The target is a tail assembly chaperone from Methylobacteriaceae, or possibly one domain of it: MKLKNLKVNAARAEAGDWVGDLPGMDDLRLKVRGFSNADFGAITSREASKVSREQREGGRRDGAPLPHVREQIMVKAMVDAILLDWDGLTDDDGAPIPYTKETATTLLYDPDCRPFRDAVSLAASRVEEFTEDQVQAVSGN

The starting binder is an antibody Fv: VH: QVQLQESGAGLVKPSETLSLTCGVAGGLIMIYFWSWIRQPPGKGLEWIGEIYLGIDPTYNPSLKSRVTISVDTSKSQFSLKLSSVTAADTAVYYCARLEVRKTGGEAIAYWGQGTLVTVSS VL: DIQMTQSPSILSASVGDRVTITCRASQSISDNLAWYQQKPGKAPTLVIYDASTLQSGVPSRFSGTESGTEFTLTISSLQPDDFATYYCQQYKNLPLTFGQGTKLEIK

A model of the two together, with the target as the first chain:
Amino acid sequence: MKLKNLKVNAARAEAGDWVGDLPGMDDLRLKVRGFSNADFGAITSREASKVSREQREGGRRDGAPLPHVREQIMVKAMVDAILLDWDGLTDDDGAPIPYTKETATTLLYDPDCRPFRDAVSLAASRVEEFTEDQVQAVSGN
Amino acid sequence: QVQLQESGAGLVKPSETLSLTCGVAGGLIMIYFWSWIRQPPGKGLEWIGEIYLGIDPTYNPSLKSRVTISVDTSKSQFSLKLSSVTAADTAVYYCARLEVRKTGGEAIAYWGQGTLVTVSS
Amino acid sequence: DIQMTQSPSILSASVGDRVTITCRASQSISDNLAWYQQKPGKAPTLVIYDASTLQSGVPSRFSGTESGTEFTLTISSLQPDDFATYYCQQYKNLPLTFGQGTKLEIK
């Protein structure tokens, strides 16, 4: 692995890039940052520090945060630090659904839209690895 | 579809450590609760514990002193270690993905295929 | 810990029968209950969650109901594919706990 390729990979993960060809998502493309970006860990840590005892197992300060509380933190971190935009999402009539943080939060939270959340997570993983695969493919020519 | 695959030694000697890993399809390791469940042959199911965000494992109190669940994000894997095993730990071990439901609780949405671990001399 | 008590342990039935499996929680769990189906040599699969909500891809002959701490799984017209072991599971509190199982056998 060459140092310059590590640097390119980190820059794409930080700024984000478009990812397509997502399983089961037709022509949907997502603009995403990688999970290693500077904001994702900071947001998850900050939100975890705000969890009250009522939001914890048994209502205790030493209890684990309840599952739905952990999910709220994850969705916020994904909206604020991972998912930046999309292209190719339409309503049932074929009209485009524009990207907003409010719509993204709704989709990521909806249990009936779990495939969308999975696609965002997969895209965020791919954006960190894409340049390595592309450089390797070109080099092997 | 979600694919979960358990791997590890199928035979473990008494007093040693049982060690299993579960591979998870790309990126998902970060956004779900991951769990281990076991089933002794011909018997019922026992939840071992769970982990979220690669941190904060929670264990069944009956096993807490002997169990460790951890995540390797670079390999998209989570793992189970159960120390000081006896014949009572012989079981099929399942890795699983939990999902938070509208009730706020977590149900087991997807199960791995299971792997038999036998504790014997 | 919340104990889940399933009955019957074994249920013999014929194709076309209506069958009911019961699960009782040792304390209130609201609707935090799932039902799983397990065929021999296979992993369990989710049938019902939130006491009465059918998992995607599960046939409509399956249904779940609750009354207080008592929960039922009903199969309205038993098919050959339905012979299996069924488990209930509560997810109100940790540790997650399961019923002992009900083996549904061909008569």

The site is mostly helical, combining nonpolar residues (Phe35, Pro67, Ile73, Met74, Met78) with charged ones (Arg70, Glu71, Arg114, Arg117, Asp118). Binder residues carry H: or L: for the heavy or light chain, target residues have no prefix, and numbering is sequential along each chain. All structures and binding effects here are computed, not measured. Each step mutates the parent, the best design so far.

The first step combines H:Tyr32→Phe in CDR-H1 with L:Leu94→Ile in CDR-L3. The tyrosine lies against Arg114 and Asp118 and hydrogen-bonds to the latter, while the leucine touches Glu57 and bonds to it through the backbone. The pair is predicted to be very damaging, and the model cannot place the variant reliably. Loss of the tyrosine hydroxyl may contribute, but the two effects cannot be separated here.

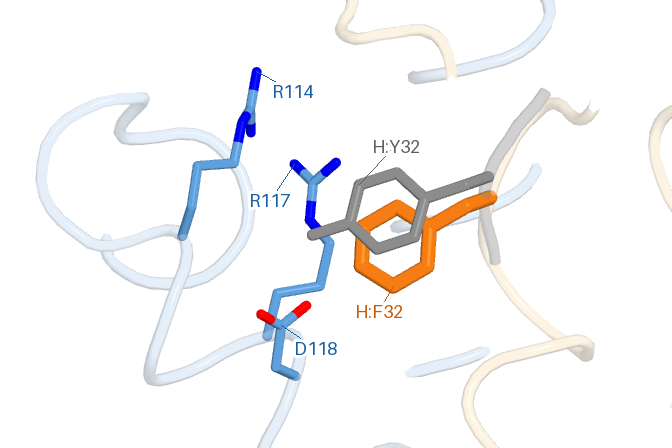
H:Tyr32→Phe, with the old side chain gray, the new one orange, and target residues Arg114, Arg117 and Asp118 blue. These views use one predicted model apiece and draw its polar contacts as dashes; the discussion ignores those that don't recur across predictions.

Next, H:Met30→Val in CDR-H1 accompanies H:Val100→Asn in CDR-H3. The methionine touches Phe35, and the valine meets Pro67, His68 and Glu71, its backbone hydrogen-bonding to Arg114. The result is a large predicted loss, with no dependable pose. Either shortening the first side chain or making the second polar could spoil nonpolar packing.

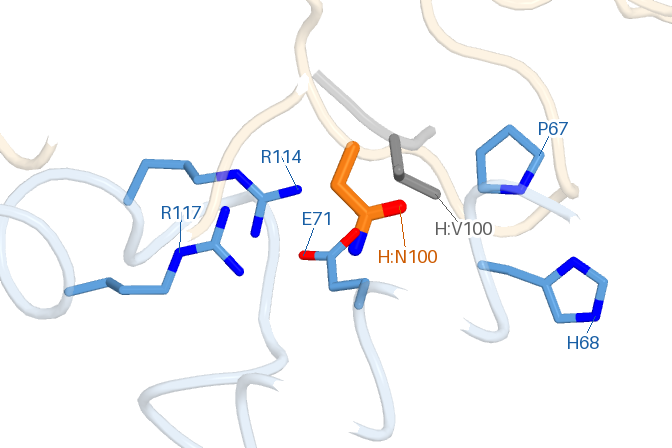
H:Val100→Asn, laid onto the parent's pose, near Pro67, His68, Glu71 and Arg114.

H:Tyr32→Asp replaces the ring beside Arg114 and Asp118 with a short acid. This variant is less likely to bind, by the model. Its placement is uncertain, but a carboxylate would presumably forfeit the hydrogen bond to Asp118 and might repel that residue.

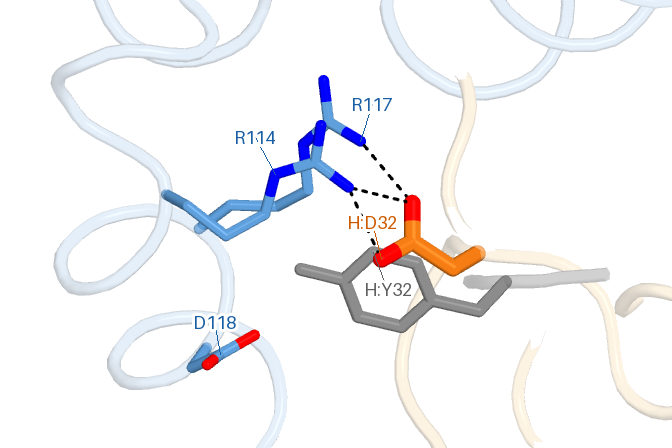
H:Tyr32→Asp beside Arg114, Arg117 and Asp118.

H:Glu99→Asp shortens a CDR-H3 residue that only grazes Arg114. Binding is predicted to be much weaker, and no trustworthy pose emerges. So slight a contact does not explain the result, though the longer acid may support the loop's shape.

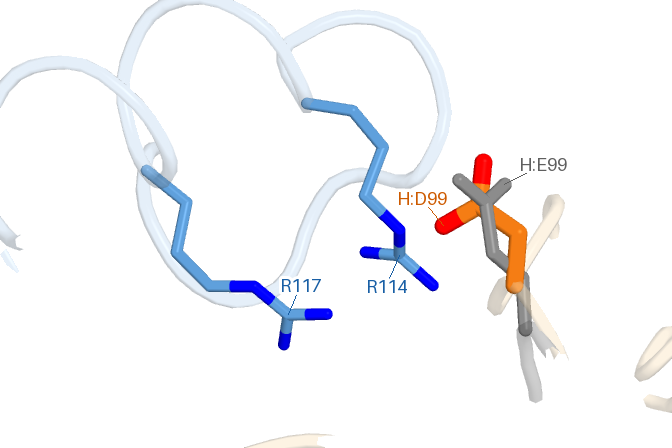
H:Glu99→Asp, superposed on the parent's pose, with Arg114 and Arg117.

H:Glu106→Ala, also in CDR-H3, trims an acid resting on Pro67 to a methyl group. The predicted gain is large, and this variant becomes the parent. Alanine still touches Pro67, while H:Gly104 gains a backbone-to-backbone hydrogen bond with His68 and H:Met30 reaches Phe40. A small nonpolar group probably suits the proline ring better than a charge that prefers water, and may let the loop settle against the target.

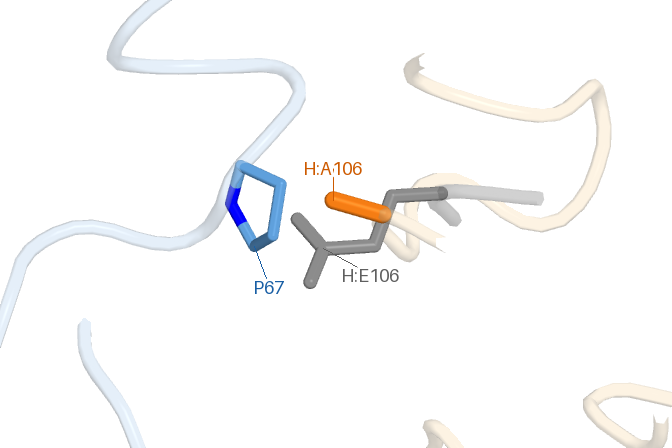
H:Glu106→Ala next to Pro67.

H:Val100→Ile adds one carbon to the side chain lying against Pro67, His68 and Glu71. The mutation is predicted to be strongly damaging. Isoleucine keeps Pro67 and Glu71 but loses His68, and the bond between H:Gly104 and His68 disappears too. The extra bulk seems to displace the loop from a close fit.

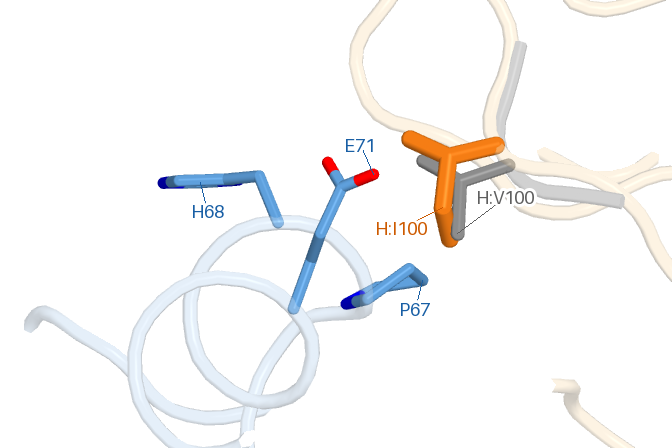
H:Val100→Ile among Pro67, His68 and Glu71.

In CDR-H2, H:Tyr52→Lys exchanges a ring that rests on Arg70 and Met74 for a flexible cation. The model makes this variant far less likely to bind and gives it no reliable pose. Lysine probably lacks the flat surface these neighbors favor, and would bring a like charge near Arg70.

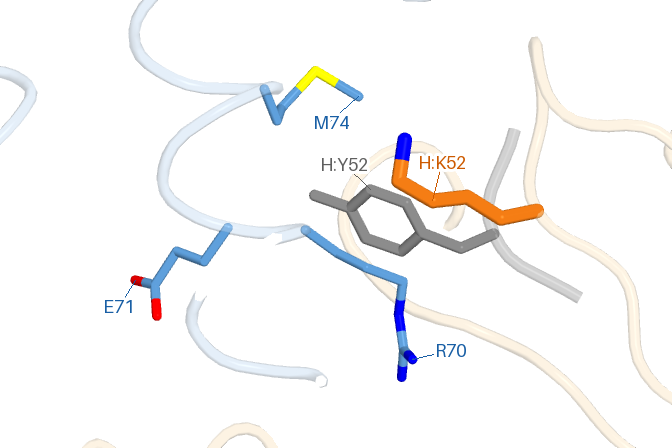
H:Tyr52→Lys with Arg70, Glu71 and Met74.

H:Tyr32→Ala removes the ring and hydroxyl that, in the present parent, touch and hydrogen-bond to Asp118. The variant is predicted to bind more weakly. Alanine makes no lasting target contact, and although H:Arg97 gains a salt bridge with Asp118, this apparently does not make up for the tyrosine.

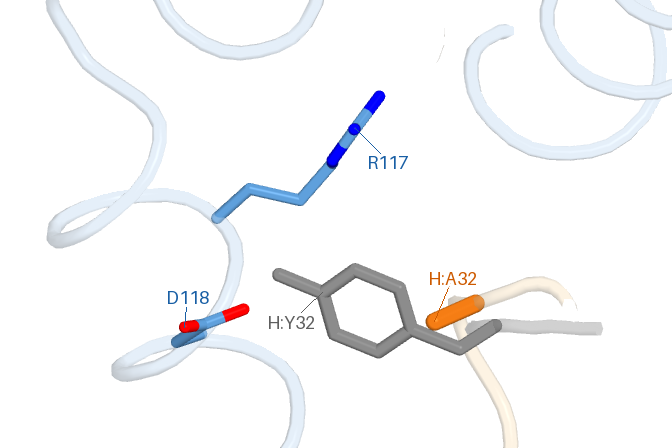
H:Tyr32→Ala near Arg117 and Asp118.

H:Gly104→His adds a side chain to the CDR-H3 residue whose backbone pairs with that of His68. A large predicted loss follows, with the binding geometry left unresolved. The loop may need a conformation that glycine adopts easily, or there may be no room for a ring.

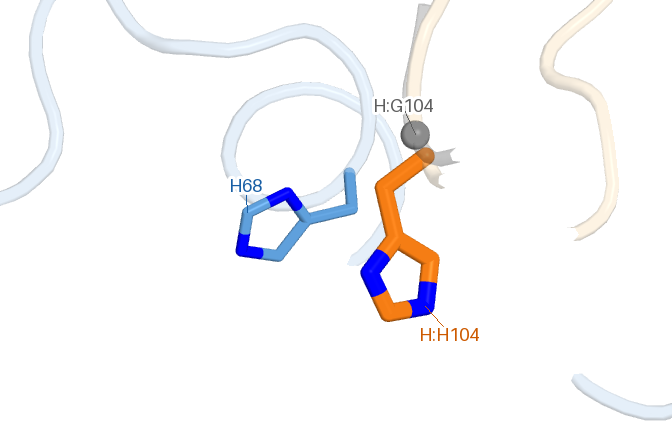
H:Gly104→His beside the target's His68.

H:Val100→Arg puts a long, charged side chain where valine meets Pro67, His68 and Glu71. It is predicted to bind far more weakly, and the model cannot position it with confidence. Although arginine could in principle pair with Glu71, this result and the isoleucine one both suggest a space suited to a compact residue.

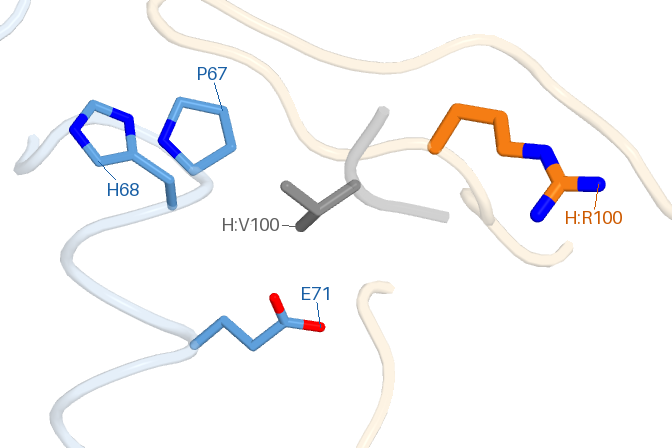
H:Val100→Arg, laid onto the parent's pose, with Pro67, His68 and Glu71.

Two CDR-H2 mutations come together in H:Ile55→Phe and H:Thr58→Val. The isoleucine lies against Arg70, and the threonine hydrogen-bonds to it. The pair is predicted to be advantageous, and both are carried forward. Phenylalanine spans Ala48, Pro65, Arg70 and Ile73, whereas valine gives up the hydrogen bond and only brushes Ala64 and Arg70. Elsewhere H:Tyr52 gains Glu71, while H:Met30 loses Phe40 and H:Ile31 loses Met74. The ring's broader nonpolar contact is a plausible cause, but neither mutation is tested alone.

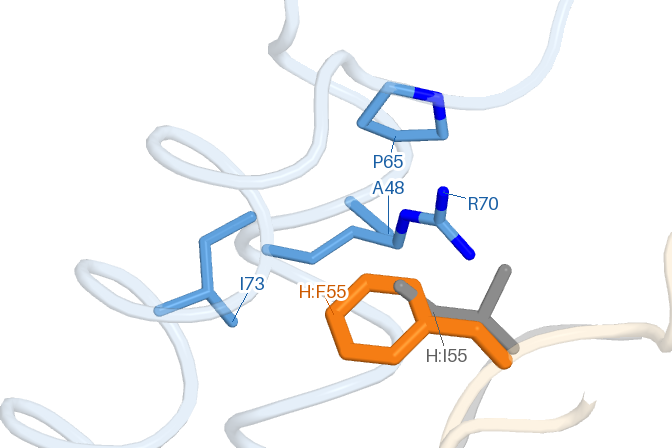
H:Ile55→Phe among Ala48, Pro65, Arg70 and Ile73.

H:Tyr32→Phe is now made by itself, in a parent whose tyrosine touches Arg114 and Asp118 and hydrogen-bonds to the acid. The outcome is a predicted loss. The ring contacts Arg117 instead, and H:Gly104 loses a backbone hydrogen bond to His68. With phenylalanine, alanine and aspartate all falling short, the position seems to need a hydroxyl held within reach of Asp118 by the ring.

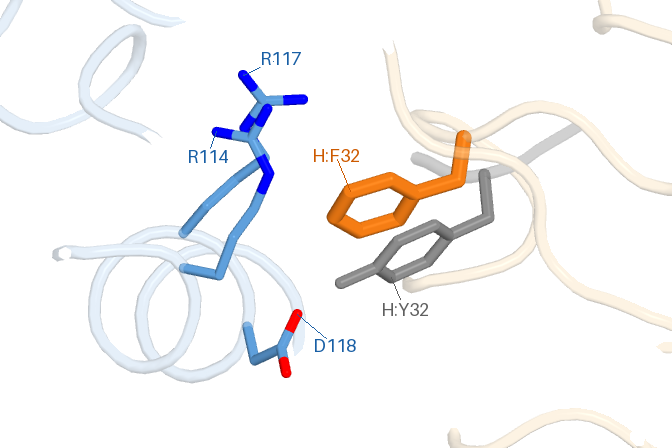
H:Tyr32→Phe with Arg114, Arg117 and Asp118.

H:Leu53→Gly deletes a CDR-H2 side chain that has only marginal contact with Met74. The variant is predicted to bind more tightly and becomes the parent. Glycine likewise just skims Met74, but H:Met30 regains Phe40, and H:Ile31 picks up Phe35 and Met74. The benefit thus looks indirect: less bulk or a freer backbone may let CDR-H1 sit closer to its nonpolar patch.

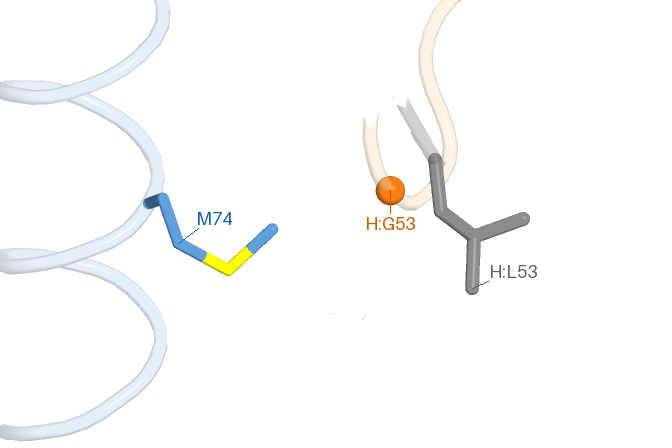
H:Leu53→Gly near Met74.

H:Ile31→Met substitutes an unbranched chain for the CDR-H1 residue nestled among Phe35, Met74, Met78, Arg117 and Ser121. It is predicted to be damaging. Methionine retains Met74, Met78 and Arg117 but loses Phe35 and Ser121, and H:Phe55 parts from Ala48. Since both side chains are hydrophobic, isoleucine's branched shape is the likely advantage.

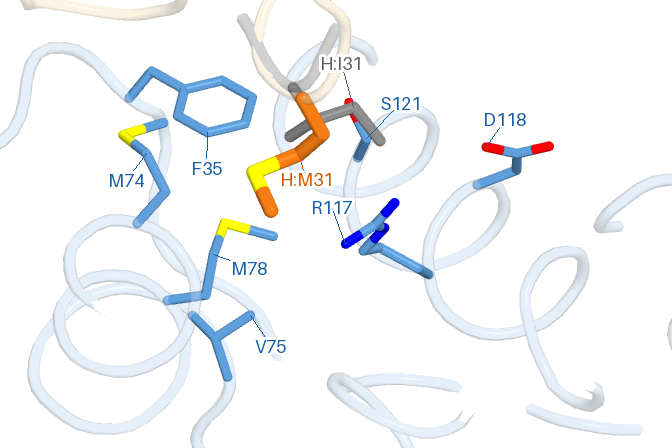
H:Ile31→Met amid Phe35, Met74, Met78, Arg117 and Ser121.

H:Tyr52→Phe takes the hydroxyl off the ring that contacts Arg70, Glu71 and Met74. The mutation is predicted to be tolerated, with little change either way, and the parent is retained. Phenylalanine keeps the same partners. H:Ile31 gains a backbone hydrogen bond to Arg117 and H:Phe55 reaches Thr44, while H:Met30 loses Phe40. Set beside the lysine variant, this suggests that the ring matters here and the hydroxyl is dispensable.

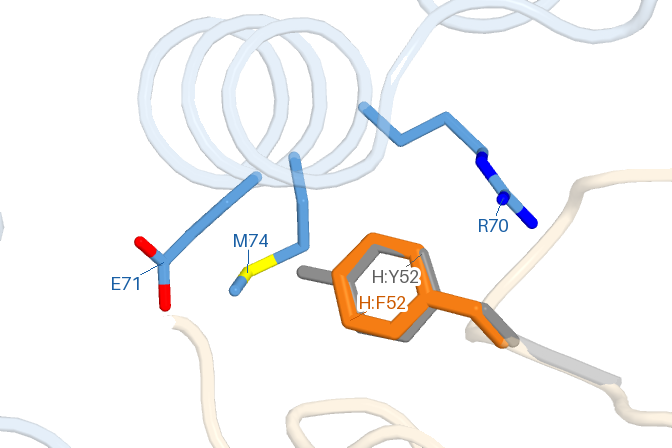
H:Tyr52→Phe beside Arg70, Glu71 and Met74.

The best design of the series carries H:Leu53→Gly, H:Ile55→Phe, H:Thr58→Val and H:Glu106→Ala. Its interface is modelled with confidence, and it is predicted to bind much more tightly than the start.

Its sequence is: VH: QVQLQESGAGLVKPSETLSLTCGVAGGLIMIYFWSWIRQPPGKGLEWIGEIYGGFDPVYNPSLKSRVTISVDTSKSQFSLKLSSVTAADTAVYYCARLEVRKTGGAAIAYWGQGTLVTVSS VL: DIQMTQSPSILSASVGDRVTITCRASQSISDNLAWYQQKPGKAPTLVIYDASTLQSGVPSRFSGTESGTEFTLTISSLQPDDFATYYCQQYKNLPLTFGQGTKLEIK

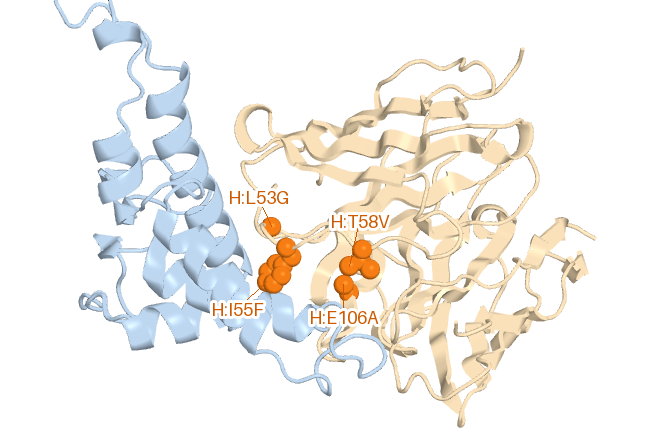
The whole final complex, with the target pale blue, the binder pale orange, and side chains that differ from the start as orange spheres.

Against this target, the predictions favor an interface carried mainly by the heavy chain, with L:Leu94 adding a contact at Glu57. In CDR-H1 they favor a branched hydrophobic residue, H:Ile31, against Phe35, Met74 and Met78, and H:Tyr32 offering its hydroxyl to Asp118. In CDR-H2 they favor an aromatic ring at H:52, glycine over leucine at H:53, and H:Phe55 reaching toward Ala48 and Ile73, the last tested only alongside H:Val58. CDR-H3 fares best with compact residues along Pro67 and His68: H:Val100, H:Gly104 with its backbone bond, and H:Ala106.

The predictions argue against added bulk at H:100 or H:104, lysine at H:52, glutamate at H:106 and replacement of H:Tyr32. They also caution against assuming that a conservative mutation is harmless, since one carbon more at H:Val100 or one fewer at H:Glu99 brings a large predicted loss.